# Nanobody variants against a Rhizobium DUF982 domain-containing protein

Target sequence: MPTEIWQTPIEIAVGGGDHFKSVKNSREALATLMTCWPEKGGKSFAIAKRACMKSLSGEAEHAAAARAFLEAAIEVGILRS

Starting nanobody, numbered sequentially along the chain: QVQLQESGGGLVQAGGSLRLSCAASGRPLSDAITGWYRQAPGKEREFVATILFSGRLYYADSVKGRFTISRDNAKNTVYLQMNSLKPEDTAVYYCAAYGIEKDPYTGRPTFQEYWGQGTQVTVSS

Computed backbone of the complex, before any changes:
Amino acid sequence: MPTEIWQTPIEIAVGGGDHFKSVKNSREALATLMTCWPEKGGKSFAIAKRACMKSLSGEAEHAAAARAFLEAAIEVGILRS
Amino acid sequence: QVQLQESGGGLVQAGGSLRLSCAASGRPLSDAITGWYRQAPGKEREFVATILFSGRLYYADSVKGRFTISRDNAKNTVYLQMNSLKPEDTAVYYCAAYGIEKDPYTGRPTFQEYWGQGTQVTVSS
Repeated sequence: MPTEIWQTPIEIAVGGGDHFKSVKNSREALATLMTCWPEKGGKSFAIAKRACMKSLSGEAEHAAAARAFLEAAIEVGILRS
Repeated sequence: QVQLQESGGGLVQAGGSLRLSCAASGRPLSDAITGWYRQAPGKEREFVATILFSGRLYYADSVKGRFTISRDNAKNTVYLQMNSLKPEDTAVYYCAAYGIEKDPYTGRPTFQEYWGQGTQVTVSS
């Protein structure tokens, strides 16, 4: 089931930059982190996974998950601007 | 609402230095990811430097050791100190800011992206 939808999506490059994905909630963000993240050892990556999981369980606000995901995307240089 | 204004560009000889400024109005830069991008004629805009929410700094490989990004929260301004300038640093330099805010009515996260107008840096050989 979808979690609370983000008011605006965060768009990222996937597949080595060939495609873009529009991430609209913590569930999509967590799936993206788990399946197609270019570098999984980064500090922002770990924080984003935890924040998204807590947002899905109701233990953290959706805005906190979105902030963490944004920072993780910038850390690995895949944010579409 | 949020406006970013770059300044400090100009013409400089190779080996010289410039300091770019990006003054923000409307919202504090301390609660944003801020950075510098540049675009040379005929090329795509490229990343130069950024300050993350955490305060961590990242630089493009081409500018490491020569450029320093910093932030003055009291002046709500981000700086790019550019030393040992080369002709290939010639570009329009843009300040950008990224943030997440909660919508005041829905509570949903809102991604915000702001760009300045750019400032020209020209490095002569």

All structures and binding outcomes here come from computed models of the complex, not from measurements.

## CDR3 and the target's hydrophobic patch

How does p.Phe111Thr, in the binder's CDR3 loop, affect binding?

Result: Predicted affinity is lower than for the starting design. The binder's Phe111 rests against target Ile10, Leu70 and Leu79 and makes a backbone hydrogen bond to Thr8. The mutant has no reliable pose, perhaps because threonine is too small and polar for this hydrophobic patch.

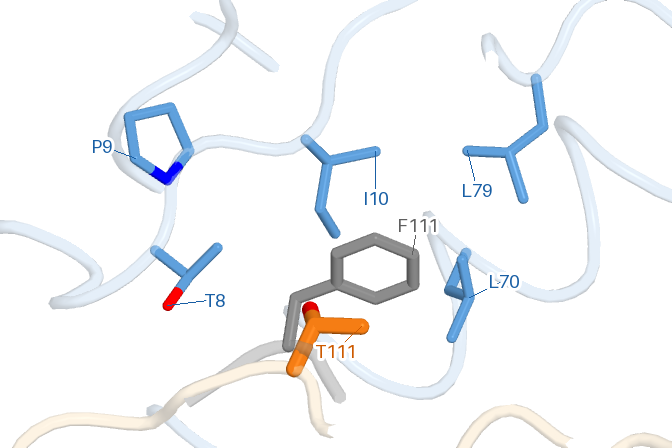
The p.Phe111Thr edit near target Ile10, Leu70 and Leu79, with the old side chain gray, the new one orange and target residues blue. Throughout, dashed lines are the polar contacts of just the one model drawn; the discussion ignores those that don't recur across predictions.

What does p.Ile100Gln, also in CDR3, do?

Result: It lowers predicted affinity, so the starting design stays. The binder's Ile100 lies along a target helix at Ala63, Ala66, Arg67 and Leu70. The mutant cannot be placed confidently, and a polar amide probably suits this largely nonpolar surface poorly.

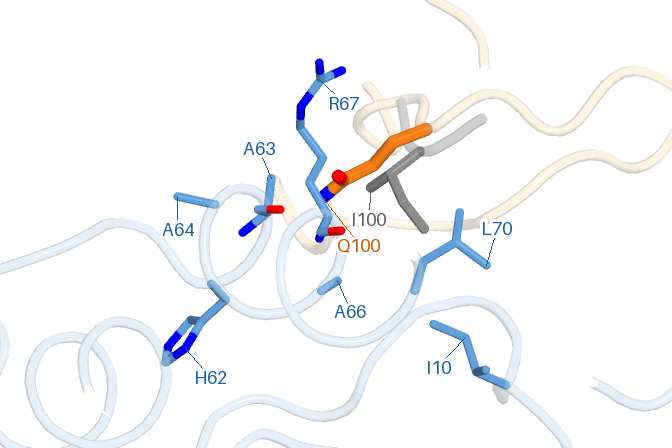
The p.Ile100Gln edit, overlaid on the earlier pose, near target Ala63, Ala66, Arg67 and Leu70.

## CDR3 and the target's N-terminal loop

How does the CDR3 mutant p.Asp103Thr compare?

Result: Predicted affinity is much higher, making this the best design so far. The binder's Asp103 only grazes target Gln7, whereas threonine packs against it, possibly helped by its methyl group and lack of charge. Binder Thr106 and Arg108 lose contacts with Gln7, and Phe111 trades its hydrogen bond to target Thr8 for packing.

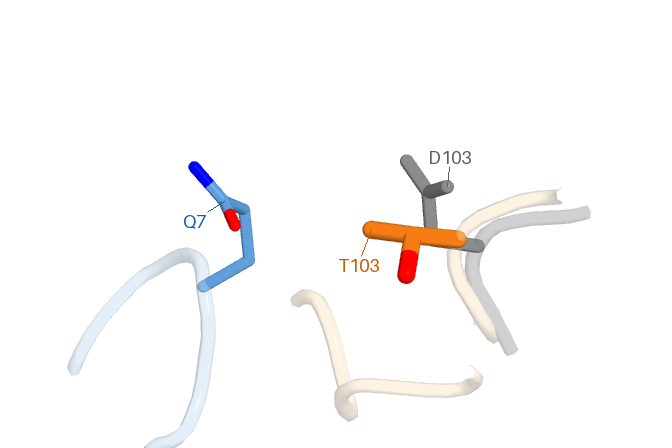
The p.Asp103Thr edit beside target Gln7.

## Packing residues of CDR2 and CDR3

What follows from p.Leu52Tyr/p.Tyr98Ile/p.Phe111Ile, spanning CDR2 and CDR3?

Result: Predicted affinity is much lower, and the edits are dropped. The binder adopts a different pose. Its residue 52 leaves target Glu71 and Ile74 to hydrogen-bond with the Pro9 backbone, residue 98 loses its packing against Ile74, Leu79 and Ser81, and residue 111 shifts to Arg67, Leu70 and Glu71. No single edit can be blamed.

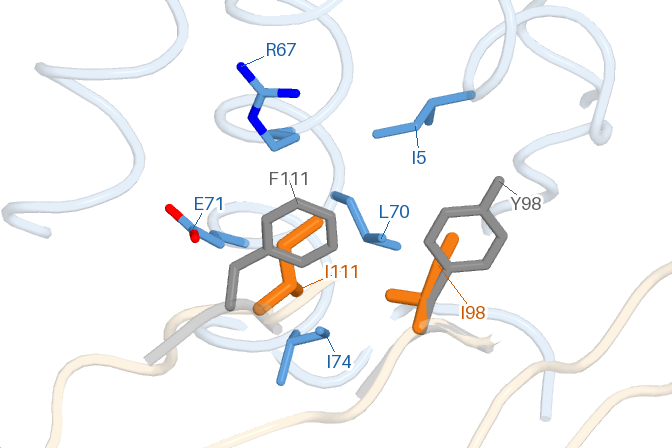
The p.Tyr98Ile/p.Phe111Ile edits near target Ile5, Arg67, Leu70 and Glu71, with the old binder overlaid on the new pose.

What is the effect of p.Pro109Ile in CDR3?

Result: This mutant has much lower predicted affinity and is set aside. The binder's Pro109 nestles among target Trp6, His62, Ala63 and Ala66, with a backbone-to-backbone hydrogen bond to Gln7. Isoleucine yields no dependable pose, suggesting that proline's compact ring both fits the site and shapes the loop.

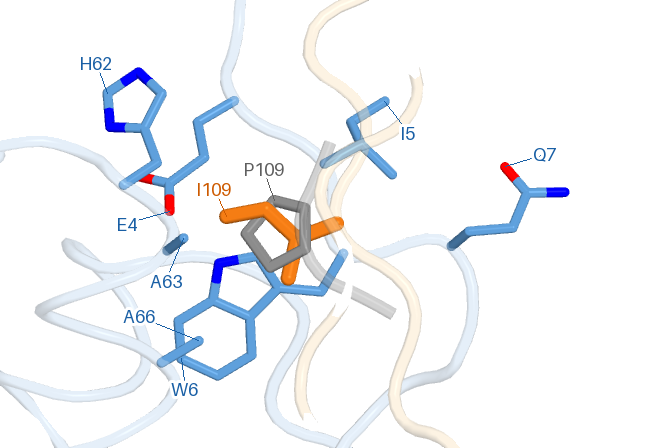
The p.Pro109Ile edit among target Trp6, Gln7, His62, Ala63 and Ala66.

## CDR2 and the target's acidic helix face

How does p.Tyr58Lys, in CDR2, fare?

Result: Predicted affinity is much higher, and the edit is carried forward. The binder's Tyr58 hydrogen-bonds to target Glu75, while lysine lies against that residue. A positive charge plausibly complements this acidic surface, although the model shows no salt bridge from Lys58.

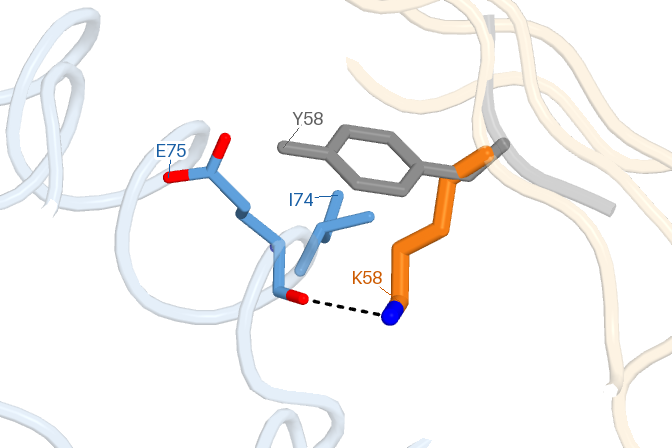
The p.Tyr58Lys edit beside target Ile74 and Glu75.

## The surface around target Leu70 and Ile74

What happens with p.Lys102Val/p.Thr103Asp/p.Phe111Tyr, all in CDR3?

Result: Predicted affinity is lower than for the best design so far. Binder residue 102 loses its salt bridge to target Glu61, residue 103 loosens its contact with Gln7, and binder Arg108 loses a hydrogen bond to Gln7. Tyr111 keeps phenylalanine's packing partners. Undoing the earlier threonine edit probably contributes, but the three effects are not separated.

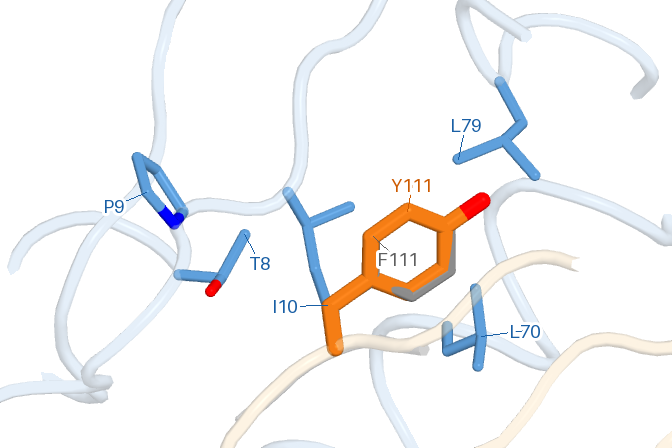
The p.Phe111Tyr edit near target Thr8, Ile10, Leu70 and Leu79.

Where does p.Phe111His leave the binder?

Result: Its predicted affinity is lower, so phenylalanine stays. Histidine reaches target Ile10 and Leu70 and makes a backbone hydrogen bond to Thr8, but misses Leu79. The smaller, more polar ring seems to cover the patch less well. Binder Leu52 and Arg108 also lose contacts, and Arg56 approaches the like-charged target Lys43.

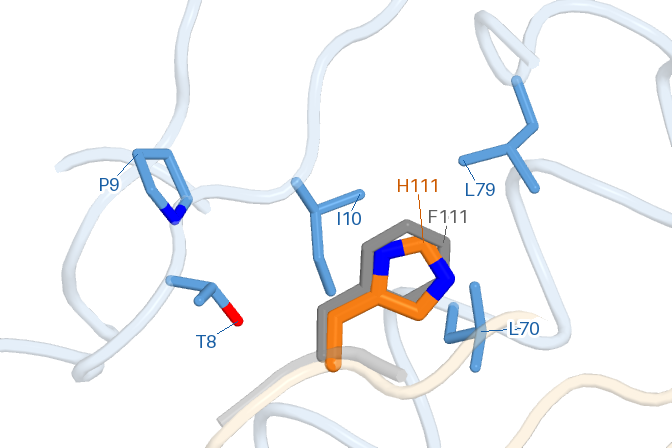
The p.Phe111His edit near target Thr8, Ile10, Leu70 and Leu79.

What does p.Leu52Phe do in CDR2?

Result: Predicted affinity is about the same, and the edit is not adopted. Either side chain contacts target Glu71, Ile74 and Glu75. Binder Tyr98 replaces Phe53 against target Leu70, while binder Ser54 loses its hydrogen bonds to Glu71, so gains and losses may cancel.

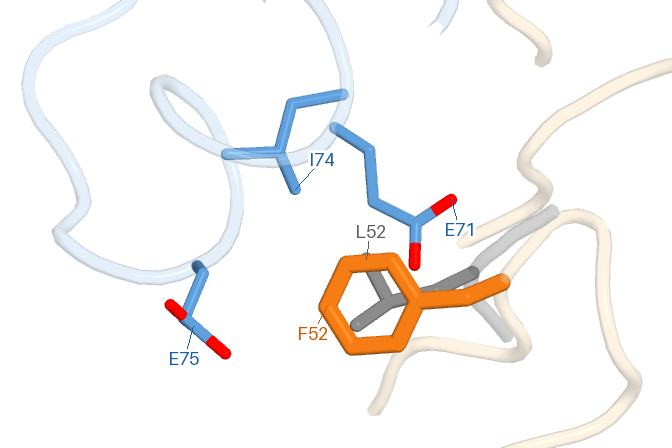
The p.Leu52Phe edit beside target Glu71, Ile74 and Glu75.

How does the binder respond to p.Phe111Asn in CDR3?

Result: Predicted affinity is much lower, and Phe111 is retained. Its ring packs against target Thr8, Ile10, Leu70 and Leu79, whereas the asparagine mutant has no trustworthy placement. As with threonine, a short polar side chain appears unable to stand in for the ring.

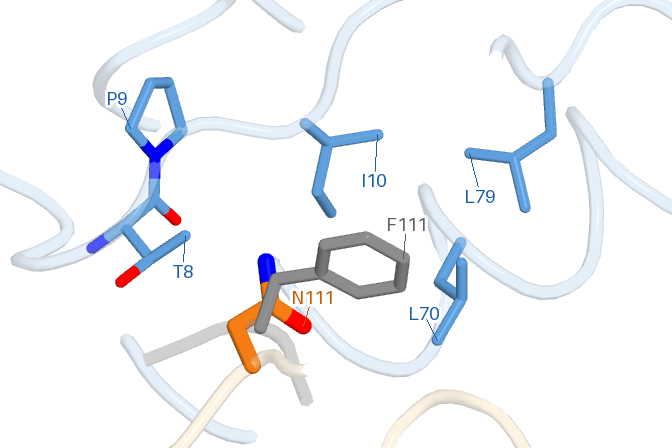
The p.Phe111Asn edit, overlaid on the earlier pose, near target Ile10, Leu70 and Leu79.

What comes of p.Ile100Val in CDR3?

Result: Predicted affinity is essentially unchanged, and isoleucine stays. Valine, one carbon smaller, gives up target Leu70 but keeps Ala63, Ala66 and Arg67. That remaining nonpolar packing seems sufficient.

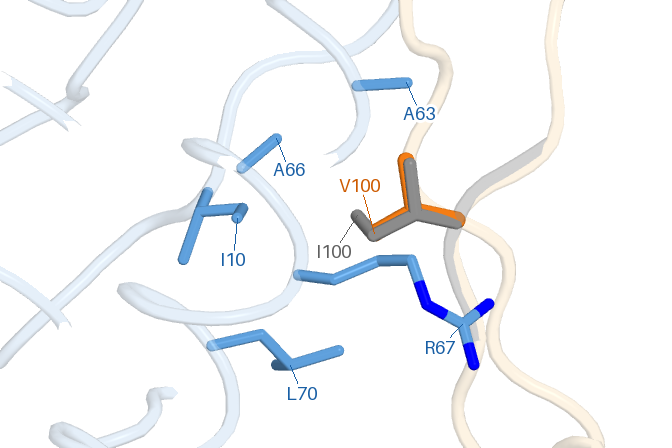
The p.Ile100Val edit near target Ala63, Ala66, Arg67 and Leu70.

## The CDR loops across the interface

How does p.Ala32Phe/p.Leu52Phe/p.Thr110Val, with an edit in each CDR, compare?

Result: Predicted affinity is higher, and this becomes the best design so far. Binder residue 32 has no steady target contact before or after. Phe52 keeps leucine's partners, with the same neighboring shifts as when introduced alone. Binder residue 110 exchanges a hydrogen bond to target Thr8 for packing against Gln7, and Phe111 regains its backbone hydrogen bond to Thr8.

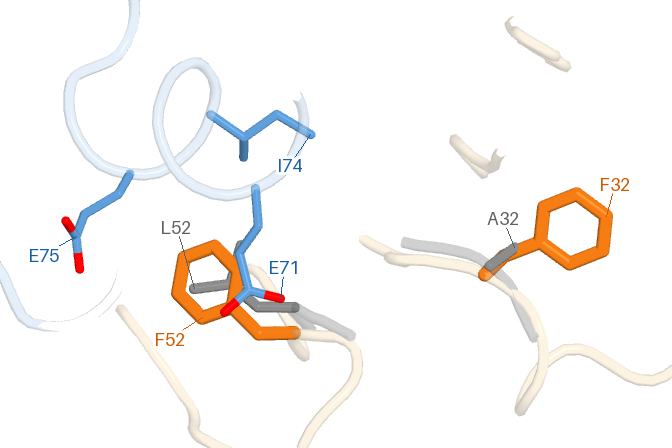
The p.Ala32Phe/p.Leu52Phe edits, shown with target Glu71, Ile74 and Glu75.

What does the reversal p.Phe52Leu do in this background?

Result: Predicted affinity holds about level, so Phe52 stays. Leucine touches the same target residues, Glu71, Ile74 and Glu75. Binder Phe53 and Ser54 recover their contacts, while Arg56 loses its salt bridge to target Glu71. The preceding gain therefore probably comes from p.Ala32Phe, p.Thr110Val or both.

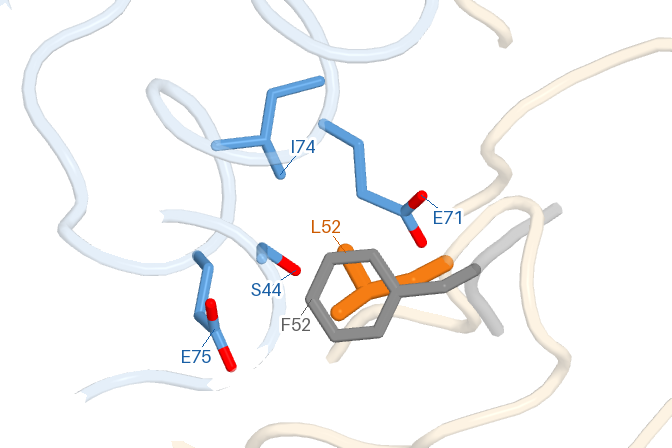
The p.Phe52Leu edit near target Ser44, Glu71, Ile74 and Glu75.

What is the outcome of p.Tyr98Phe/p.Ile100Glu/p.Arg108His in CDR3?

Result: Predicted affinity is much lower, and none of the edits is kept. Beforehand, binder Tyr98 contacts target Leu70, Ile74 and Leu79, Ile100 lies along the helix, and Arg108 touches target Gln7. The mutant has no convincing pose. A charge at the nonpolar site of residue 100 is a plausible cause, though not an isolated one.

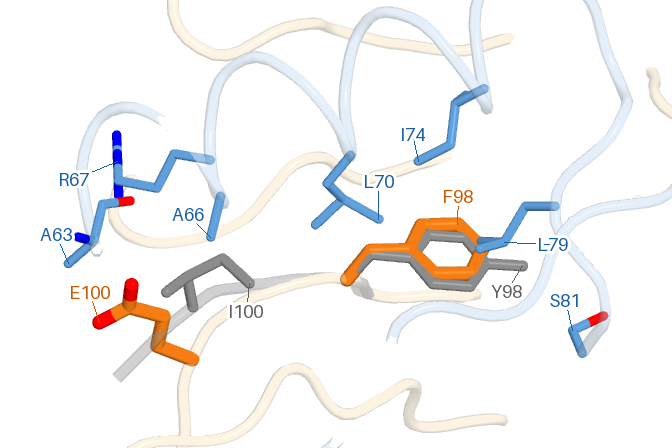
The p.Tyr98Phe/p.Ile100Glu edits, overlaid on the earlier pose, near target Ala66, Leu70, Ile74 and Leu79.

How does p.Phe53Glu/p.Ile100Phe/p.Gly107Glu, across CDR2 and CDR3, fare?

Result: With much lower predicted affinity, it is discarded. The binder's Phe53 normally lies against target Arg67 and Glu71, while Gly107 makes no lasting contact. The mutant's pose is uncertain. Glu53 might repel target Glu71, Phe100 might crowd the helix where isoleucine fits, or losing glycine might strain the loop.

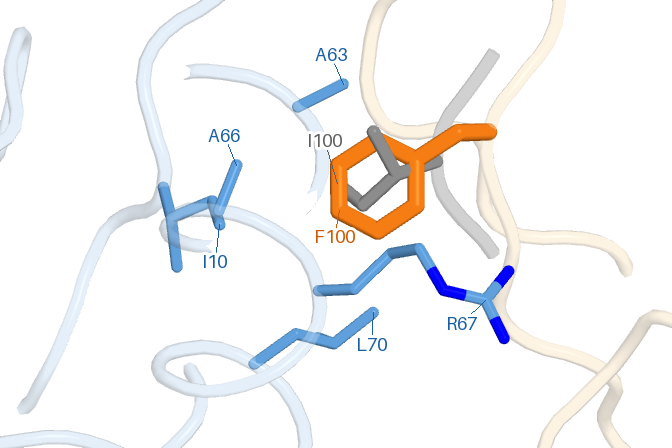
The p.Ile100Phe edit, overlaid on the earlier pose, near target Ala63, Ala66, Arg67 and Leu70.

## The flanks of CDR3

What does p.Gly99Ile change?

Result: Predicted affinity stays about the same, and glycine remains. Either residue merely brushes target Leu70, so the added bulk appears to contribute little. Binder Phe53 and Lys58 lose hydrogen bonds and Tyr98 loses its contact with target Leu70, so the contacts do not explain the neutral outcome.

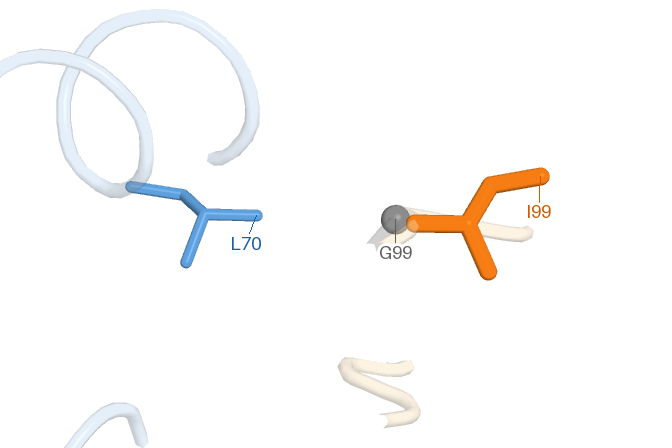
The p.Gly99Ile edit near target Leu70.

How does p.Glu113Tyr affect the binder?

Result: There is no clear change in predicted affinity, and glutamate is kept. Both side chains rest against target Ser81, suggesting a tolerant position. Binder Tyr98 gains contacts with Ser81 and Arg108 hydrogen-bonds to the backbone of target Pro2, without evident benefit.

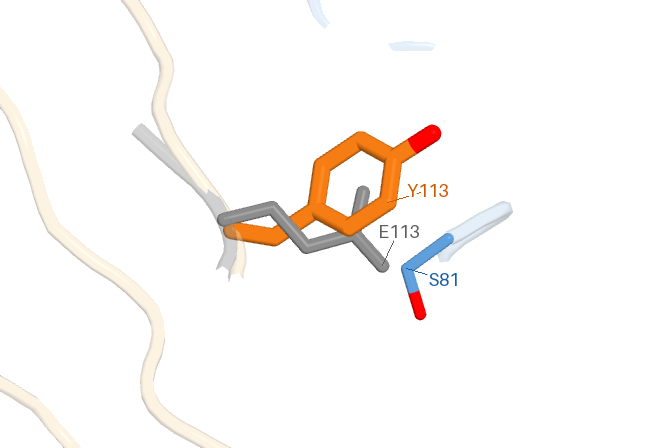
The p.Glu113Tyr edit beside target Ser81.

## The whole interface

The best design overall carries p.Ala32Phe/p.Leu52Phe/p.Tyr58Lys/p.Asp103Thr/p.Thr110Val. Its predicted affinity is much higher than the starting design's, and its interface is modelled with confidence.

Its sequence: QVQLQESGGGLVQAGGSLRLSCAASGRPLSDFITGWYRQAPGKEREFVATIFFSGRLKYADSVKGRFTISRDNAKNTVYLQMNSLKPEDTAVYYCAAYGIEKTPYTGRPVFQEYWGQGTQVTVSS

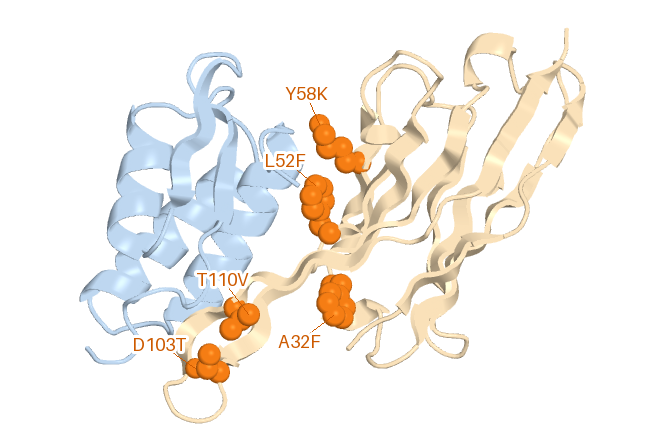
The final complex, with the target pale blue, the binder pale orange and side chains that differ from the start as orange spheres.

The predictions favor a binder with a nonpolar CDR3 core: phenylalanine at 111 over target Ile10, Leu70 and Leu79, isoleucine or valine at 100 along the helix, and proline at 109 beside target Trp6. Binder Tyr98 and Phe53 extend this packing, though neither is tested alone.

Around that core, the models favor lysine over tyrosine at binder position 58, near target Glu75, and threonine over aspartate at 103, against target Gln7. The best design also keeps salt bridges from binder Arg56 to target Glu71 and Glu75, and from binder Lys102 to target Glu61. The binder's Phe32 and Val110 are supported only as a pair, while positions 52, 99 and 113 tolerate the single edits tried.

The predictions disfavor smaller polar residues at binder position 111, glutamine at 100 and isoleucine at 109. Glutamate or phenylalanine at 100, and isoleucine or tyrosine at 111, also warrant caution, although each appears only alongside other edits.